The binder covered a largely helical surface of the Pseudomonas replicative DNA helicase, where exposed valine, leucine, alanine and phenylalanine side chains lay among acidic residues and a lysine. The starting design was a 66-residue minibinder. All structures were predicted, and every binding outcome was computed from them rather than measured.

Target sequence: MSLLDLAPPHSVEAEQGVIGGLMLDNSAWDLIADMLSAEDFFRRDHRLIYQAIEKLVVRSSPIDVVTVFECLDDPDEVGGVGYLAELAKNTPSVANISTYASIVRERSHLRRLVMLGQGRKKMFHRRTQRGA

Starting binder sequence: SREEAQREANRMFEIFTEYAQQKVDVDAASDPEFAGMTPEEQAAYKKREVERIVAILMGAYLASVQ

The binder met the target through its first and third helices. Each variant was made from, and compared with, the best design so far, termed the incumbent.

The change p.Pro39Arg replaced a proline in binder helix 3 that had no steady target contact. Relative to the incumbent, it gave a roughly equivalent predicted binder. Arginine made no lasting contact either, probably lying too far from the interface, and was not retained.

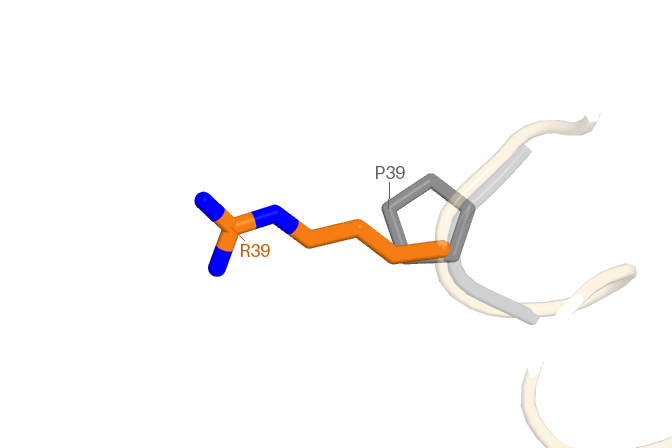
Close-up of p.Pro39Arg, with the old side chain gray and the new one orange; target residues, otherwise blue, are too distant to be drawn. Dashes in these pictures mark polar contacts in a single prediction; a bond that most other predictions lack is treated as absent in the text.

In p.Phe16Tyr + p.Val26Ala + p.Ala60Gly, the original phenylalanine had touched target Val81, Gly82 and Ala85, the valine target Leu24 and Asp25, and the alanine target Phe69. The variant was predicted to bind far more loosely than the incumbent. It could not be placed reliably on the target. A buried hydroxyl, lost nonpolar surface or a helix loosened by glycine could each have contributed.

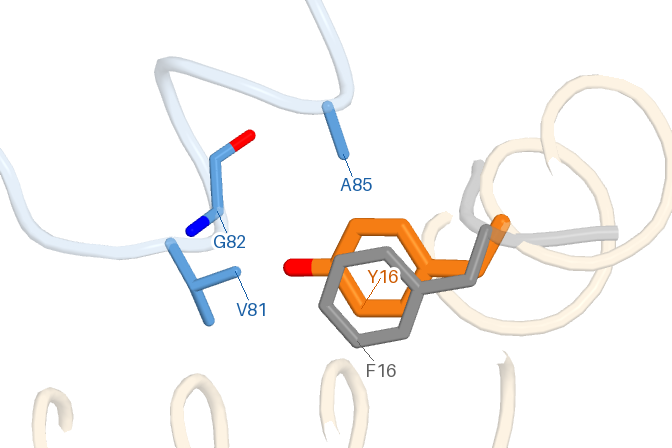
The p.Phe16Tyr change beside target Val81, Gly82 and Ala85.

The change p.Lys23Glu reversed the charge of a helix 1 residue that lay against target Leu24 and hydrogen-bonded to its backbone. Against the target, this form was predicted to perform far worse than the incumbent. No dependable binding mode emerged. Glutamate cannot donate a hydrogen bond to a backbone carbonyl, and nearby target aspartates may have repelled it.

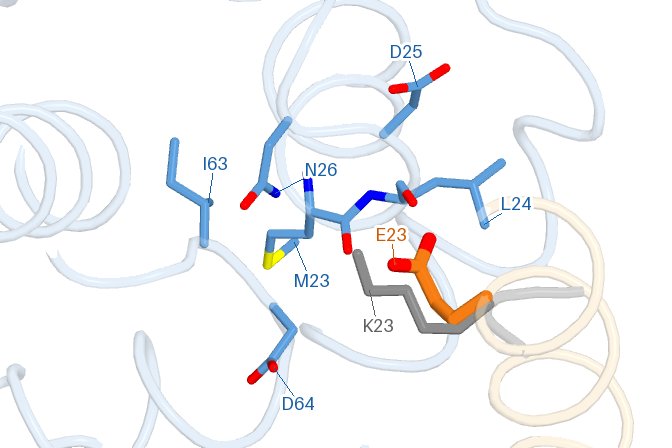
The p.Lys23Glu variant laid onto the incumbent's pose, near target Leu24, Asp25 and Asp64.

The variant p.Glu18Leu + p.Lys23Glu + p.Val26Ala altered helix 1 residues that had touched, respectively, target Lys89, Leu24, and both Leu24 and Asp25. These changes made a far poorer predicted binder than the incumbent. Its placement was uncertain. Glutamate at binder position 23 had been damaging alone, so the effects of its companions could not be judged.

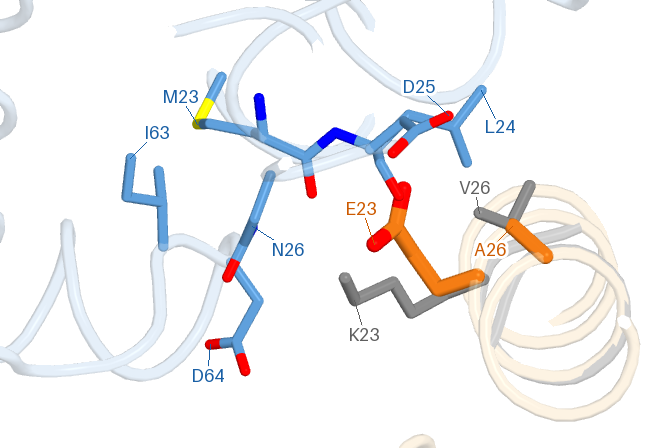
The p.Lys23Glu and p.Val26Ala changes laid onto the incumbent's pose, near target Leu24, Asp25 and Asn26.

The change p.Lys23Arg kept the positive charge on the residue bonded to target Leu24. Modelled binding was looser than the incumbent's. Arginine still rested on Leu24 but bonded instead to the backbones of target Met23 and Ile63. Charge alone thus seemed insufficient, and lysine's particular geometry probably mattered.

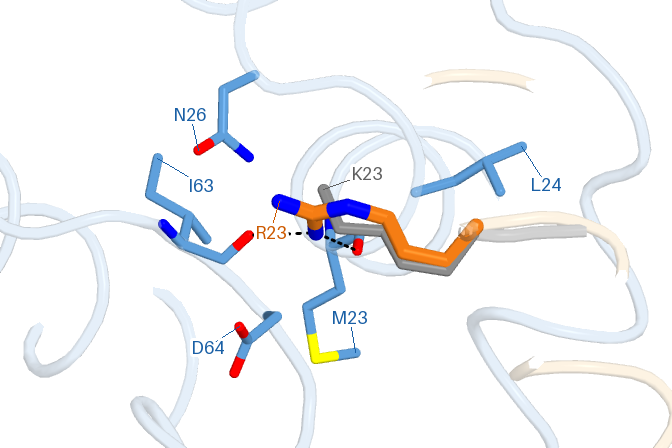
The p.Lys23Arg change with target Met23, Leu24 and Ile63.

With p.Phe16Trp, a larger ring replaced the helix 1 phenylalanine covering target Val81, Gly82 and Ala85. This form performed far worse than the incumbent in the prediction. Tryptophan kept Val81 and Ala85 but lost Gly82. Binder Glu18 and Gln22 also parted from target Lys89, although binder Lys23 gained a hydrogen bond to the backbone of target Ile63. The extra bulk may have displaced the helix.

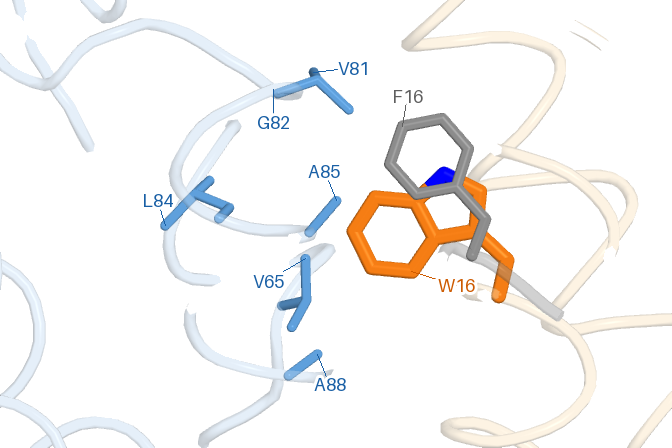
The p.Phe16Trp change with target Val65, Val81, Gly82 and Ala85.

In helix 3, p.Ile56Phe replaced a residue that leaned on target Val66. The result was an essentially equivalent predicted binder, and the incumbent stayed. The ring reached target Phe69 and Glu70 as well as Val66, but the contacts did not explain why broader coverage brought no benefit.

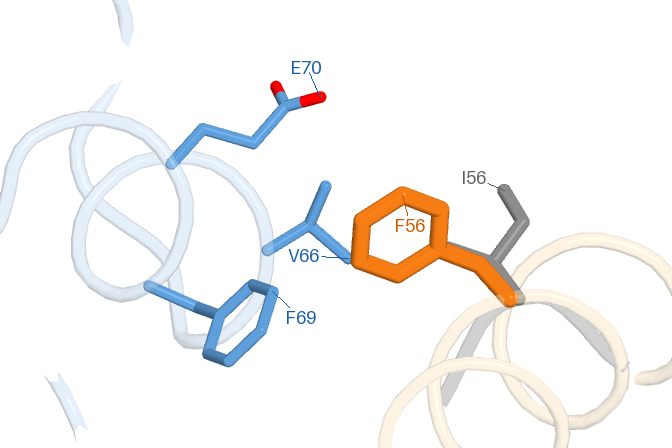
The p.Ile56Phe change facing target Val66, Phe69 and Glu70.

Before p.Glu18Met + p.Tyr19Asn + p.Ile56Asp, the glutamate had touched target Lys89 and the isoleucine target Val66. The tyrosine had nestled against target Val65 and Ala88, hydrogen-bonding to the backbones of target Met23 and Val65. Computed binding was far looser than the incumbent's. No trustworthy arrangement was found. Asparagine was probably too short to replace tyrosine, and aspartate ill suited to a valine neighbor, though neither change was isolated.

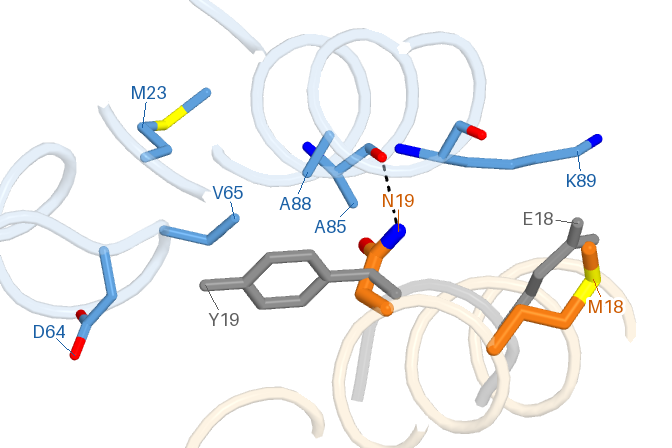
The p.Tyr19Asn and p.Glu18Met changes near target Met23, Val65, Ala88 and Lys89.

The change p.Lys23Ile put a branched, nonpolar residue where lysine had engaged target Leu24. This form was expected to perform far worse than the incumbent. Its position on the target was unresolved. Together with the glutamate and arginine results, this suggested a need for a long, positive hydrogen-bond donor, best met by lysine.

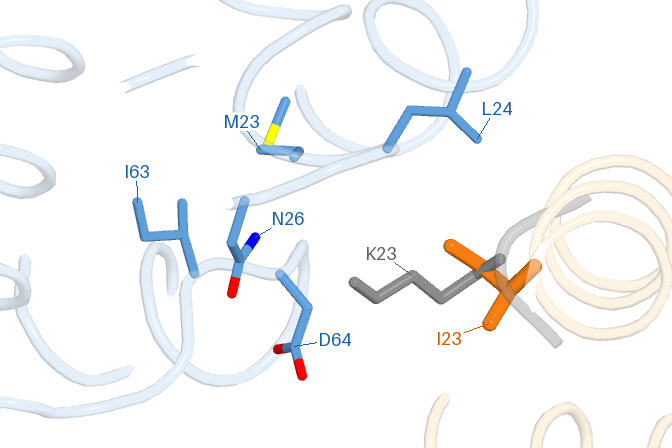
The p.Lys23Ile change beside target Met23, Leu24 and Ile63.

In p.Arg11Tyr + p.Phe16Lys + p.Glu18Gln, all in helix 1, the arginine had lacked a steady partner, the phenylalanine had covered target Val81, Gly82 and Ala85, and the glutamate had met target Lys89. Relative to the incumbent, the variant was a much poorer binder in the model. No reliable complex resulted. Placing lysine's charge on a nonpolar patch was a plausible but unproven cause.

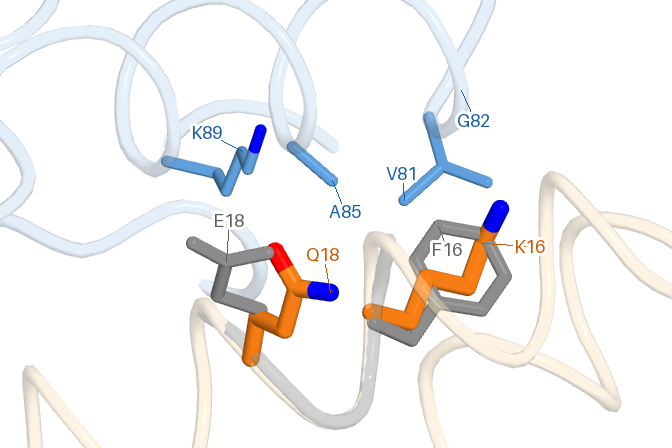
The p.Phe16Lys and p.Glu18Gln changes with target Val81, Gly82, Ala85 and Lys89.

The change p.Ile15Met replaced a helix 1 residue lying against target Ala85, Glu86 and Lys89. It was predicted to bind more tightly, and the variant became the incumbent. Methionine kept those partners and added target Gly82, which binder Phe16 relinquished. Its flexible, unbranched chain may have followed the target helix more closely.

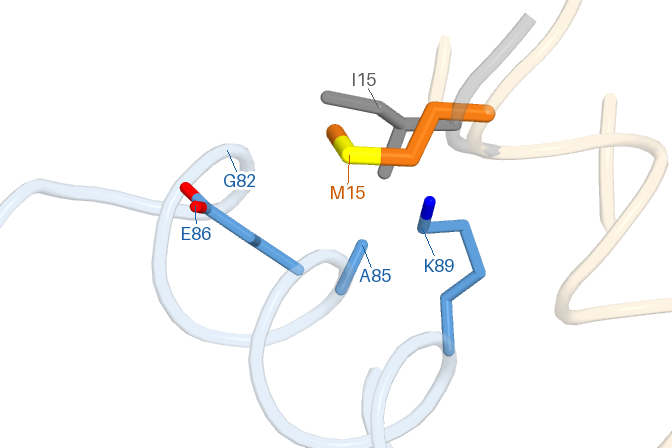
The p.Ile15Met change alongside target Gly82, Ala85, Glu86 and Lys89.

The variant p.Glu18Asn + p.Gln22Glu + p.Val26Ser replaced the glutamate touching target Lys89, the glutamine bonded to that lysine's backbone, and the valine against target Leu24 and Asp25. Its computed performance was far worse than the incumbent's. The bound orientation was undetermined. Loss of a hydrogen-bond donor at binder position 22, or of packing on either side, may have been responsible.

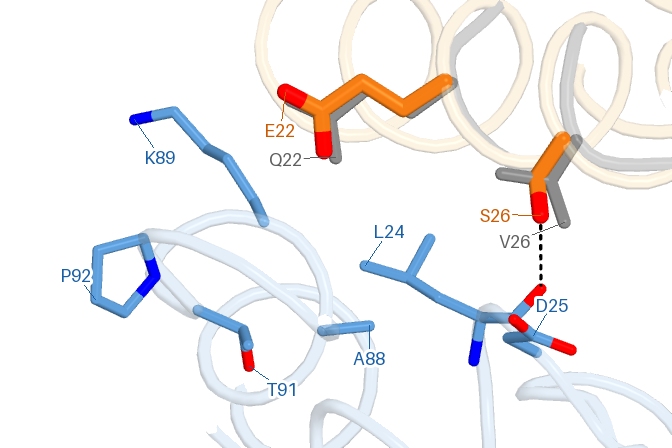
The p.Gln22Glu and p.Val26Ser changes near target Leu24, Asp25 and Lys89.

The combination p.Met15Ile + p.Gln22Lys + p.Ala60Phe removed the methionine spanning target Gly82, Ala85, Glu86 and Lys89, the glutamine bonded to Lys89, and a helix 3 alanine then touching target Phe69 and Val81. It made a better predicted binder and became the incumbent. Binder Phe60 extended to target Val66 and Glu70, while binder Lys22 kept the backbone bond and also lay against Lys89. Target Gly82 passed back to binder Phe16, and binder Tyr19 lost its bond to target Met23. Fuller nonpolar coverage by the new ring was a likely contributor, although credit could not be assigned to any single change.

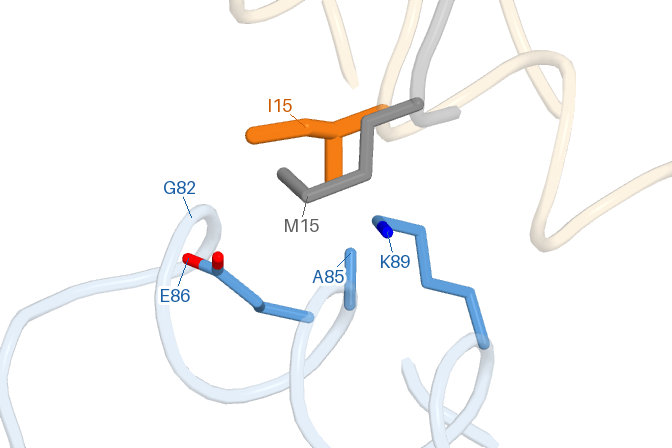
The p.Met15Ile change alongside target Gly82, Ala85, Glu86 and Lys89.

Of the residues replaced in p.Val26Ile + p.Thr38Ser + p.Glu51Asp, only the valine had steady partners, target Leu24 and Asp25; the others sat in a loop and helix 3. Predicted binding was about indistinguishable from that of the incumbent, which was kept. Isoleucine preserved both contacts, and the other positions stayed unengaged. Binder Tyr19 regained its bond to target Met23 and touched Leu24. These conservative changes appeared to be tolerated together.

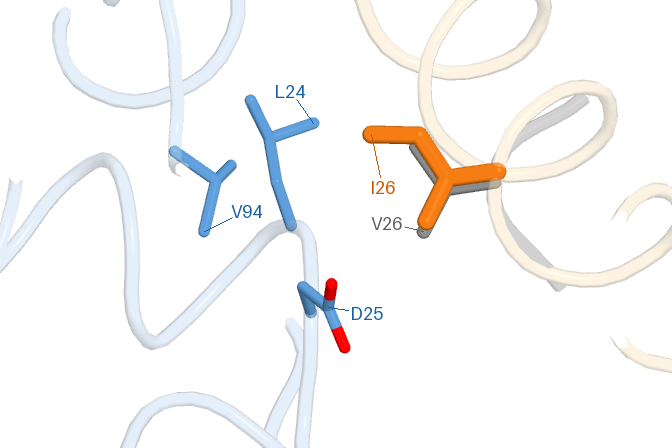
The p.Val26Ile change with target Leu24, Asp25 and Val94.

In p.Ile15Met + p.Tyr19Trp + p.Leu57Glu, the isoleucine had touched target Ala85, Glu86 and Lys89, the tyrosine target Val65 and Ala88, and the helix 3 leucine target Val65, Val66 and Val81. This form was predicted to perform far worse than the incumbent. It found no convincing placement. Since methionine had helped earlier, likelier causes were the loss of tyrosine's hydroxyl to a bulkier ring and the introduction of charge among valines.

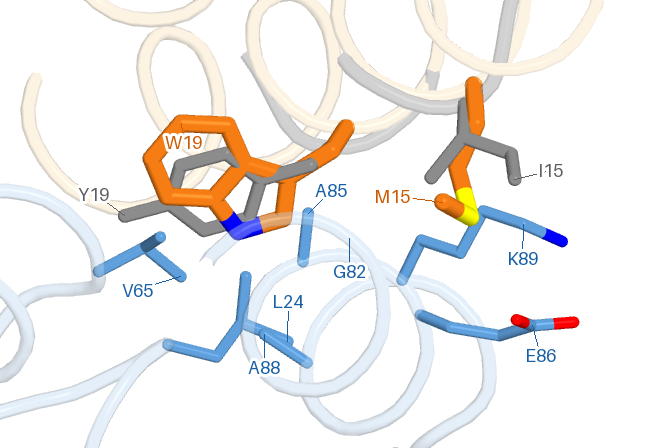
The p.Tyr19Trp and p.Ile15Met changes laid onto the incumbent's pose, near target Val65, Ala85, Ala88 and Lys89.

The change p.Val26Lys introduced a charge where valine had rested on target Leu24 and Asp25. Relative to the incumbent, it made a far poorer predicted binder. Lysine formed a salt bridge with Asp25 but left Leu24, which binder Tyr19 and Lys22 now touched, and binder Leu57 lost target Val81. The ion pair apparently could not compensate for the disturbed nonpolar packing.

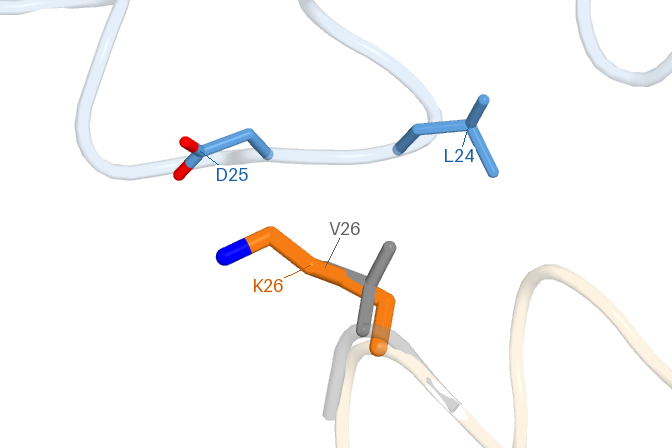
The p.Val26Lys change beside target Leu24 and Asp25.

The best design overall differed from the start by p.Gln22Lys + p.Ala60Phe, position 15 having returned to isoleucine. It was predicted to bind far better than the starting design, with a confidently modelled interface.

Final binder sequence: SREEAQREANRMFEIFTEYAQKKVDVDAASDPEFAGMTPEEQAAYKKREVERIVAILMGFYLASVQ

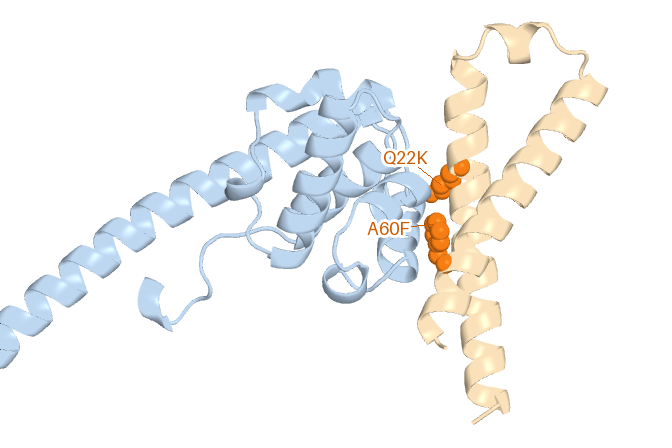
The whole final complex, with the target pale blue, the binder pale orange and side chains differing from the start as orange spheres.

Overall, the predictions favored nonpolar packing flanked by hydrogen bonds to the target backbone. In binder helix 1, this meant isoleucine or methionine at 15, phenylalanine at 16 over target Val81 and Ala85, tyrosine at 19 against target Val65, and valine or isoleucine at 26 against target Leu24. Binder lysines at 22 and 23 bonded to the backbones of target Lys89 and Leu24, and binder Glu18 formed a salt bridge with Lys89. In helix 3, the favored residues were isoleucine or phenylalanine at 56, leucine at 57 and phenylalanine at 60, around target Val66. Support for positions 18, 19, 22, 57 and 60 came only from combined changes. The predictions disfavored tryptophan at 16, every replacement tried at 23, lysine at 26, and combinations that shortened contacting side chains or put charges on the nonpolar patch.